User: Which surface of FlgA, the flagellar P-ring formation protein from Enterobacterales, does this minibinder cover?

Target: MKPDIYLPVIVAKNTLERGAVISPSDIELKKRNISSSRAGVITNPDEVVGLTVKRRIRDLQPISPAQLDQPIMVDRGQRVVMIAEQDGIEARTMGEAMKKGRKGDMIKVKNESSQRVVSAVVDNMGVVRMLYAPGQ

Starting binder: SPERIEIRVSPDEDGPPPLPLFIDPDVPNVREKIREIVGWILLIEDDEELDRVVRRANRKLDEAIARRRQ

A model of the two together, with the target as the first chain:
Amino acid sequence: MKPDIYLPVIVAKNTLERGAVISPSDIELKKRNISSSRAGVITNPDEVVGLTVKRRIRDLQPISPAQLDQPIMVDRGQRVVMIAEQDGIEARTMGEAMKKGRKGDMIKVKNESSQRVVSAVVDNMGVVRMLYAPGQ
Amino acid sequence: SPERIEIRVSPDEDGPPPLPLFIDPDVPNVREKIREIVGWILLIEDDEELDRVVRRANRKLDEAIARRRQ
């Protein structure tokens, strides 16, 4: 028996067809039971407004990231900020993205200072986070 | 965070631009953690090279802490 977990999540107020661009009037926050959700949910309206629907979203249903066309946040060859963060200490340096990526994608990035290639996760427009921390 | 101290550390005097670090000075073992993250982000494998960079970082941290207490 699983505990019920309710969170405010973004739901569609009306059915949204493929190709529609989501406006603030298309969505609302509603508490939903997410205990068995496999598709993921979105809790921040800023993460959906302006995105294009990739797969039909039925009204009154939680919007999942898979239903949206996620923007490319880094391009191949783009100079990006690389962030390493651990235990209250953050360091930033510059690198070159070796492939394009969307938020959450793992890509190779060449560290500008050392010229060494590391794996990083796309975090935001022009920003990646180092995949592994020291002591792994 | 308003509690974090920003320092900028040159990995090499004639080398790349300074590395910005944002440090919560109240983190336990902060100096050992600085060494780990500097080595990680700059990919420094040579201990003597890492020691030099870390000594500069710790010096700047000490100066920033002293200024905050004044």
């Amino acid at each position: 028996m699983k505990p019920d977990i309710y969170l405010p999540v973004i739901v569609a107020k009306n059915t949204l067809e493929r190709g529609a661009v989501i406006s603030p009037s298309d969505i609302e926050l509603k508490k939903r039971n997410i205990s068995s959700s496999r598709a993921g949910v979105i809790t921040n309206p800023d993460e959906v407004v302006g995105l294009t629907v990739k797969r039909r979203i039925r009204d009154l249903q939680p919007i999942s990231p898979a239903q949206l066309d996620q923007p490319i946040m880094v391009d191949r060859g783009q100079r990006v900020v690389m962030i390493a963060e651990q235990d209250g200490i953050e360091a930033r340096t510059m690198g070159e993205a070796m492939k394009k990526g969307r938020k959450g994608d793992m890509i190779k990035v060449k560290n500008e200072s050392s010229q060494r290639v590391v794996s990083a996760v796309v975090d935001n427009m022009g920003v990646v986070r180092m995949l592994y921390a020291p002591g792994q | 965070s308003p509690e974090r101290i920003e320092i900028r550390v040159s990995p090499d005097e004639d080398g790349p631009p300074p590395l910005p670090l944002f440090i919560d000075p109240d983190v336990p073992n902060v100096r050992e953690k600085i060494r780990e993250i500097v080595g990680w982000i700059l990919l420094i494998e040579d201990d003597e090279e890492l020691d030099r960079v870390v000594r500069r970082a710790n010096r700047k941290l000490d100066e920033a802490i002293a200024r905050r207490r004044q």

Model: It pairs with an exposed strand edge and lays a helix across the adjoining sheet and loops. All structures and outcomes here are predictions, with no binding measurements behind them. Residues we name up to 70 are the binder's; higher numbers are FlgA's.

User: Arg4 forms a salt bridge with target Glu90, and Leu21 rests on Ala91. Does R4H/L21F leave predicted binding unchanged?

Model: No, it goes down. Phe21 keeps the Ala91 contact, while His4 only grazes Gly88. The lost bridge or the bulkier ring could be responsible.

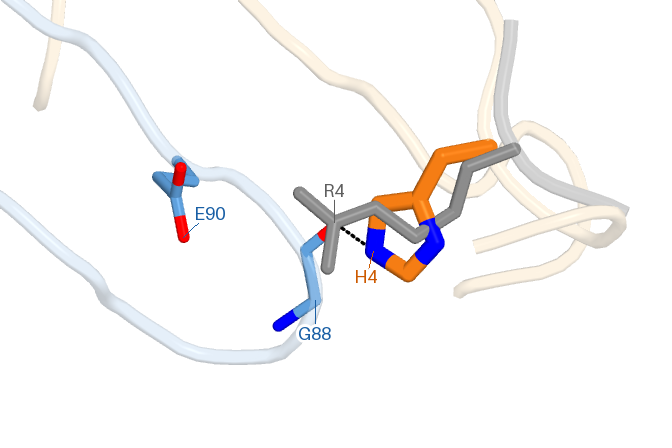
R4H near Gly88 and Glu90, with the old side chain gray, the new orange and target residues blue. These views use one predicted model apiece and draw its polar contacts as dashes; the text counts only contacts that most of the models share.

User: Ile23 touches target Ile89, and Lys33 touches Asp87. True or false: I23T/K33H would favor binding.

Model: False; predicted binding falls sharply, with no reliable placement of the binder. Threonine may cover Ile89 poorly, but neither replacement is isolated.

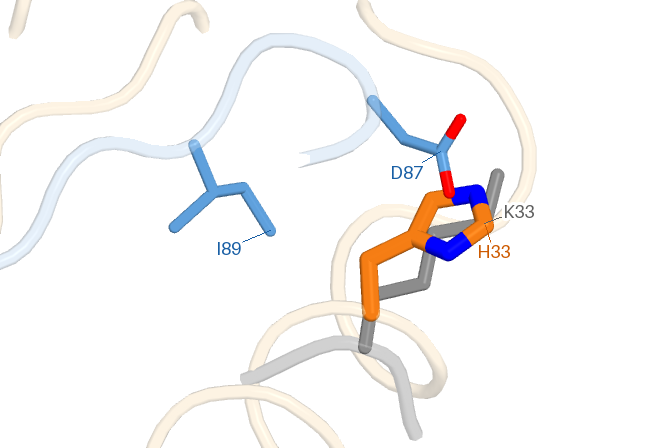
K33H with target Asp87 and Ile89.

User: Arg4 pairs with Glu90, while loop residue Leu43 lies against Asn111, Ser114, Arg116 and Val118. Does R4W/L43S improve affinity?

Model: No, modelled affinity is far poorer, and the docking becomes uncertain. Serine probably cannot fill leucine's space, though Trp4 may contribute.

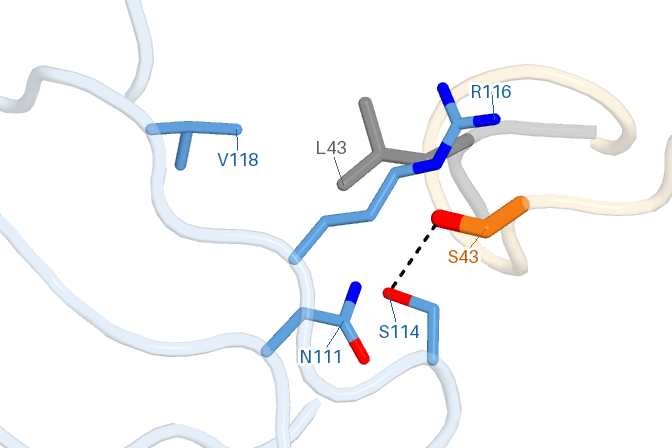
L43S with target Asn111, Ser114, Arg116 and Val118.

User: Helical Trp40 covers Ala84, Met130 and Tyr132 through Pro134. Is W40Y worth pursuing?

Model: Not for predicted binding, which is about unchanged. Tyrosine loses Ala133 and Pro134 but keeps the other contacts, including a hydrogen bond to Tyr132's backbone. That apparently suffices.

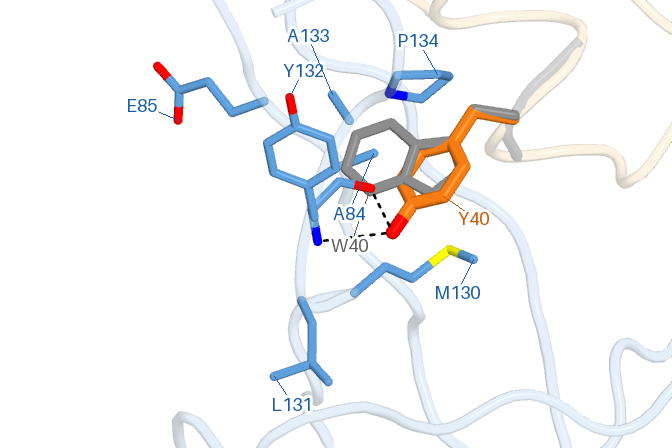
W40Y with target Ala84, Met130 and Tyr132.

User: Leu19 touches Thr93, and Ile41 sits over Ala84 and Ala91 through Thr93. Does L19S/I41K leave binding unchanged?

Model: No, computed binding drops steeply, and no dependable complex emerges. Burying lysine on this largely nonpolar patch is a plausible cause, alongside trimming Leu19.

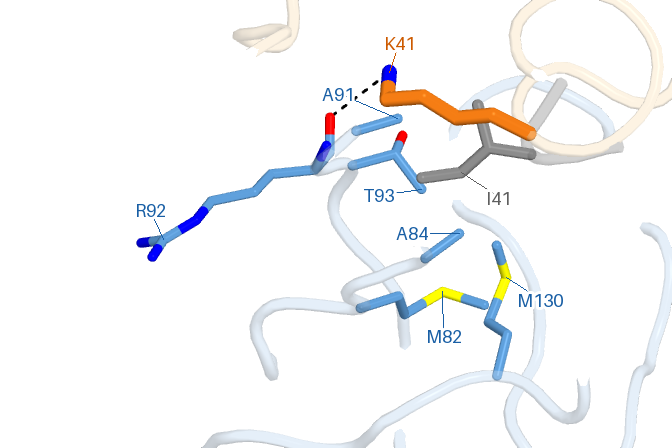
I41K with target Ala84, Ala91 and Thr93.

User: In the helix, Ile34 grazes Ile89, while Ile37 spans Ala84, Glu85 and Ile89 through Ala91. True or false: I34V/I37A would favor binding.

Model: False; it is predicted to disfavor binding. Val34 settles against Ile89, but Ala37 scarcely reaches the sheet, probably leaving a hollow.

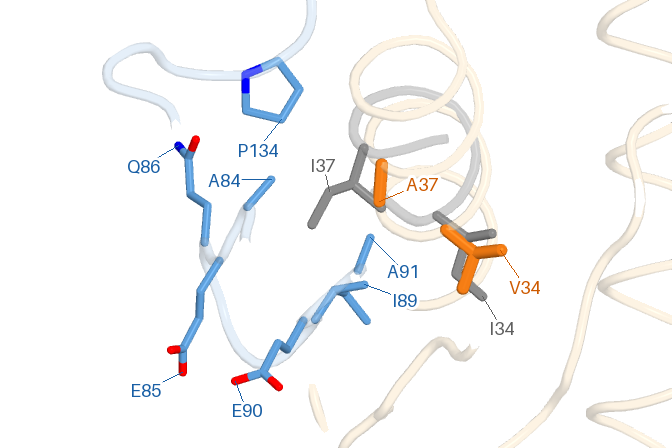
I34V/I37A with target Ala84, Ile89 and Ala91.

User: Leu19 meets Thr93, and Lys33 meets Asp87. Does L19Y/K33M give better affinity?

Model: No, predicted affinity is poorer. Tyr19 reaches Arg92 as well as Thr93, and Met33 moves to Gln86. Removing a positive charge beside Asp87 may outweigh the added packing.

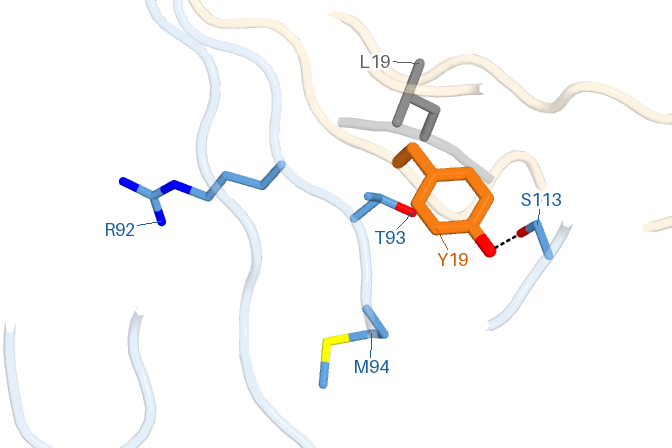
L19Y with target Arg92 and Thr93.

User: Ile37 and Ile41 share the patch around Ala84 and Ala91. Is I37R/I41Y worth pursuing?

Model: No, it is expected to bind worse. Arg37 hydrogen-bonds to the Gln86 and Pro134 backbones, and Tyr41 extends to Met130 and Pro134. However, binder Trp40, Leu43 and Glu45 all lose contacts, suggesting that the extra bulk unseats them.

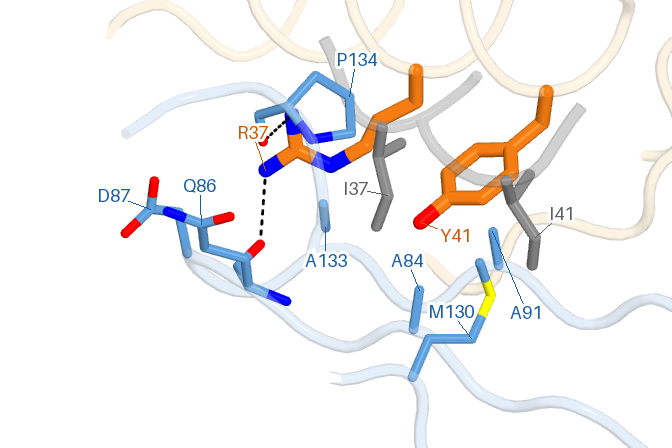
I37R/I41Y with target Ala84, Gln86, Ala91 and Pro134.

User: Loop residue Pro18 has no lasting target contact. Does P18N leave binding unchanged?

Model: No, predicted binding goes up, making this the working design. Asn18 also lacks a lasting contact, while binder Glu36 gains a hydrogen bond to Gln86 but nears the like-charged Asp87. Local contacts don't explain the gain; removing proline may relax the loop.

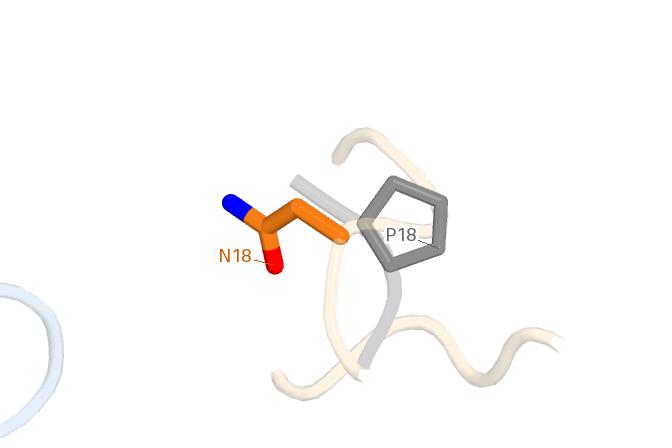
P18N, with no target residue close enough to draw.

User: Phe22 pairs backbones with Glu90 and lies against Glu90 and Arg92. True or false: F22Y would favor binding over the working design.

Model: False; modelled binding is essentially unaffected. Tyrosine makes the same contacts, so its hydroxyl seems to add little.

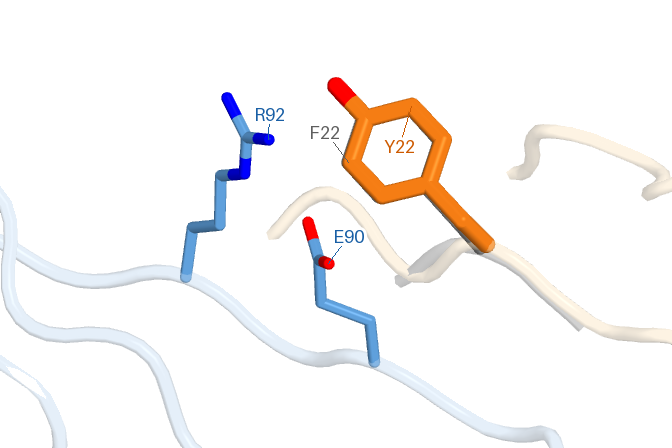
F22Y with target Glu90 and Arg92.

User: Pro11 brushes Ser113, and Phe22 still sits on Glu90 and Arg92. Does P11L/F22Y improve affinity?

Model: No, predicted affinity is about equal. Tyr22 preserves the strand contacts, and Leu11 only skims Ser113, probably too lightly to matter.

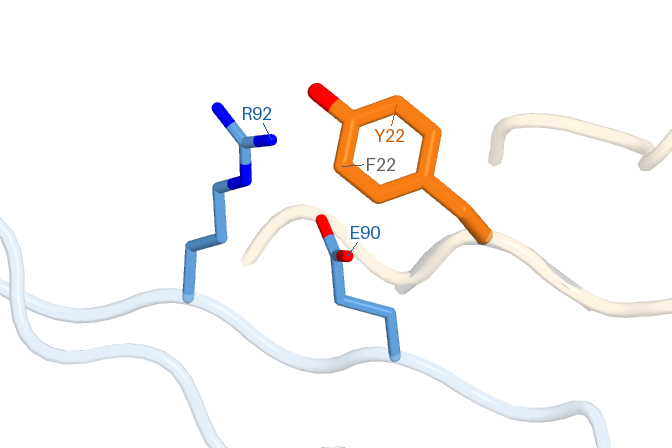
F22Y beside target Glu90 and Arg92.

User: Leu21 touches Ala91, and Ile41 covers Ala84, Ala91 and Thr93. Is L21I/I41L worth pursuing?

Model: Yes, it is predicted to bind better, and both replacements join the working design. Ile21 only brushes the target strand, while Leu41 adds Met82 and Arg92. Leucine's shape may suit this patch and the helix better, though this round cannot apportion credit.

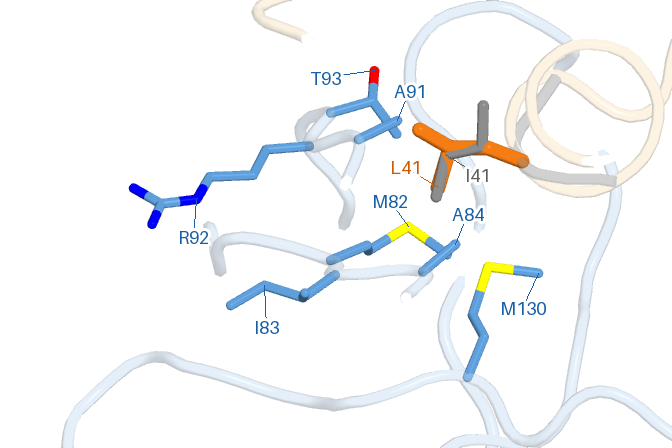
I41L with target Met82, Ala84, Ala91 and Arg92.

User: Leu19 now grazes Ala91 and Arg92, and Lys33 touches Asp87. Does L19W/K33Y leave binding unchanged?

Model: No, computed binding falls a long way. The binder shifts, with Trp19 on Ser113 and Tyr33 on Gln86 and Ile89, and Pro20 loses its backbone bond to Arg92. The large rings may pull the paired strands apart.

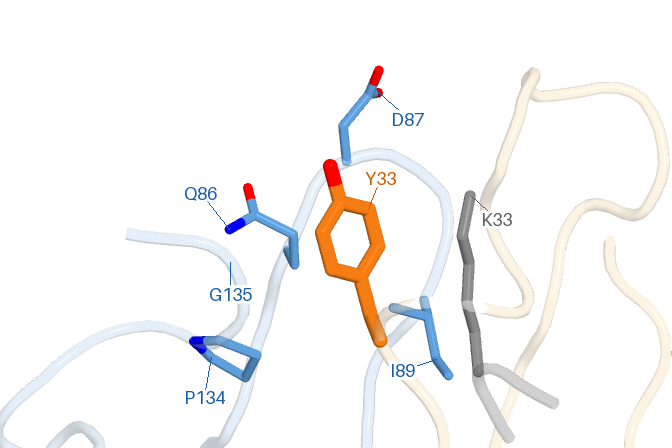
K33Y with target Gln86, Asp87 and Ile89.

User: Phe22 lies across Glu90 and Arg92, and Leu41 fills the patch around Ala84 and Ala91. True or false: F22N/L41Y would favor binding.

Model: False; the prediction strongly disfavors it and gives no trustworthy arrangement. Asparagine removes the ring that covers the strand, and tyrosine may crowd position 41, as suspected earlier.

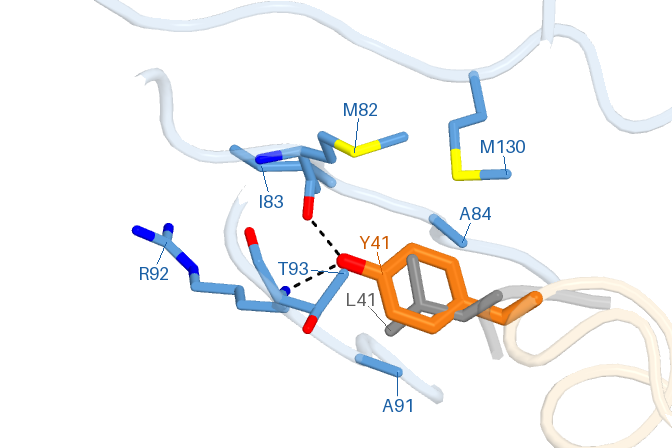
L41Y with target Met82, Ala84 and Ala91.

User: Pro20 rests on Arg92 and bonds to its backbone, while Glu49, in the second helix, has no stable target contact. Does P20I/E49K improve affinity?

Model: Yes, modelled affinity is better, and both replacements carry forward. Ile20 keeps the backbone bond, Asn18 now bonds to Thr93 and touches Met94, and Pro11 settles on Ser113. Removing proline may extend the strand pairing. Lys49 makes no stable contact, but its charge could contribute.

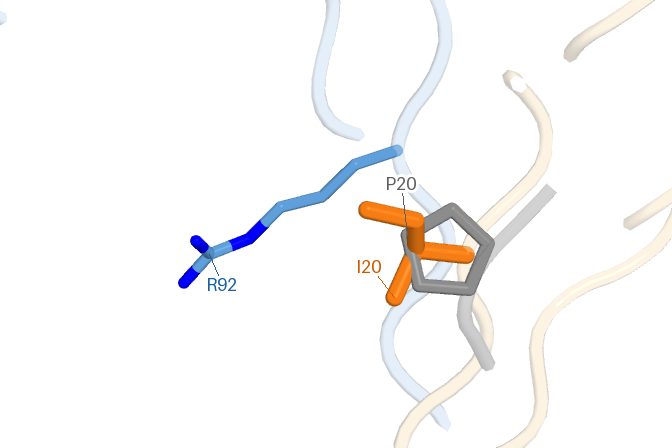
P20I with target Arg92.

User: Pro11 now sits on Ser113, and Ile21 skims Ile89 through Ala91. Is P11Y/I21L worth pursuing?

Model: Not for binding, which is predicted to stay level. Tyr11 reaches Ser113 and Ser114, and Leu21 rests on Ala91, but losses elsewhere, including Asn18's contact with Met94, may offset this.

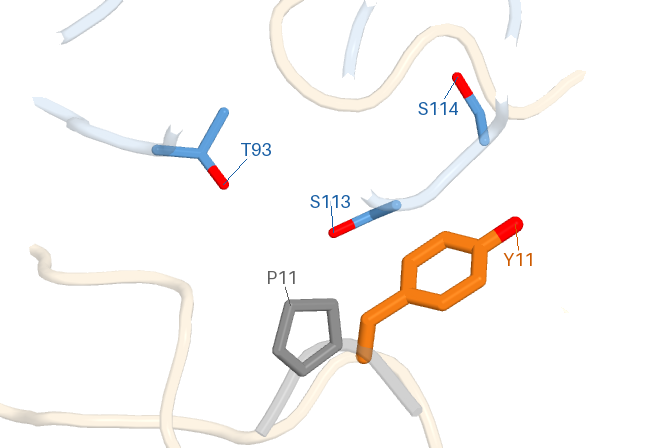
P11Y with target Thr93, Ser113 and Ser114.

User: Asp12 brushes Ser113, and Trp40 covers Ala84, Met130 and Tyr132 through Pro134. Does D12E/W40Y leave binding unchanged?

Model: Yes, predicted binding is about the same. Glu12 stays peripheral, and Tyr40 trades Ala133 and Pro134 for packing and a hydrogen bond with Leu131. Either ring seems adequate.

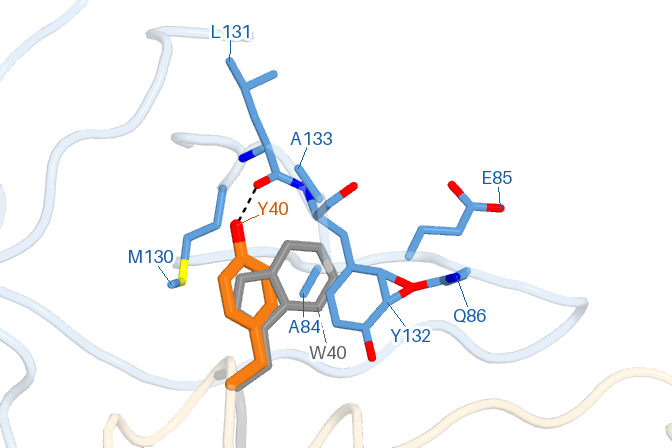
W40Y with target Met130, Leu131 and Tyr132.

User: Arg4 and Glu45 form salt bridges with target Glu90 and Arg116, respectively. True or false: R4E/E45Q would favor binding.

Model: False; computed binding hardly moves. Glu4 disengages, while Gln45 lies against Arg116 and hydrogen-bonds to it. Neither bridge appears essential, so the earlier losses involving Arg4 may owe more to the accompanying replacements.

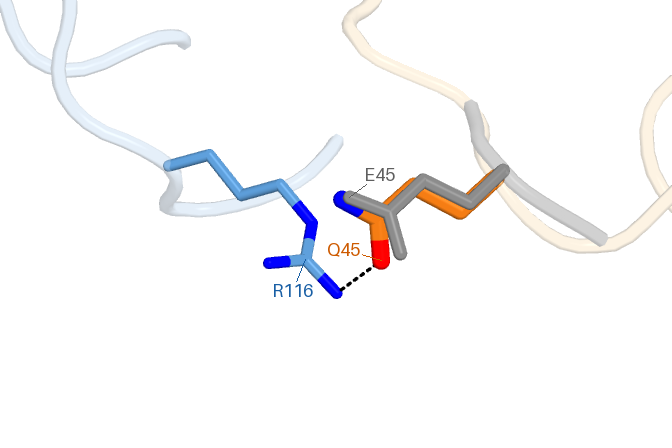
E45Q with target Arg116.

User: Loop residue Asp12 only just reaches Ser113. Does D12K give better affinity than the working design?

Model: No, expected affinity is about equal. Lys12 leans on Ser113 and bonds to its backbone, but such a bond may merely replace one with water.

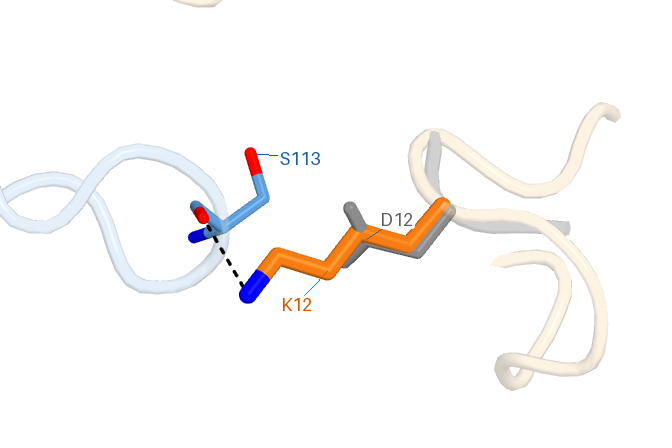
D12K with target Ser113.

User: Which design is best overall?

Model: The working design, P18N/P20I/L21I/I41L/E49K, has a confidently modelled interface and far better predicted binding than the start.

Final binder: SPERIEIRVSPDEDGPPNLIIFIDPDVPNVREKIREIVGWLLLIEDDEKLDRVVRRANRKLDEAIARRRQ

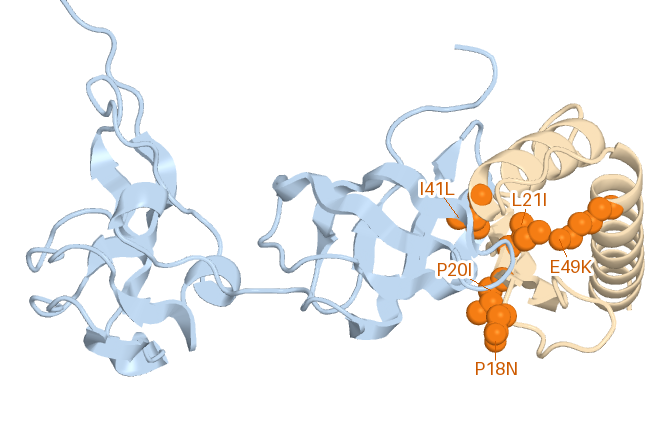
The final complex, with FlgA pale blue, the binder pale orange and changed side chains as orange spheres.

User: What does this target want from a binder?

Model: The predictions favor a strand whose positions 20, 22 and 24 pair backbones with target Arg92, Glu90 and Gly88, with phenylalanine or tyrosine at 22. They prefer asparagine to proline at 18, and possibly isoleucine to proline at 20.

Across the sheet, they favor aliphatic side chains: Ile23 on target Ile89, Ile37 and Leu41 over Ala84 and Ala91, and Leu43 against Arg116 and Val118. Position 40 accepts tryptophan or tyrosine beside target Met130 and Tyr132, while 4, 11, 12 and 45 tolerate some change.

Judging from paired replacements, the predictions argue against shrinking 23, 37 or 43, placing charges at 37 or 41 or tyrosine at 41, and exchanging Lys33 while adding a bulky ring at 19.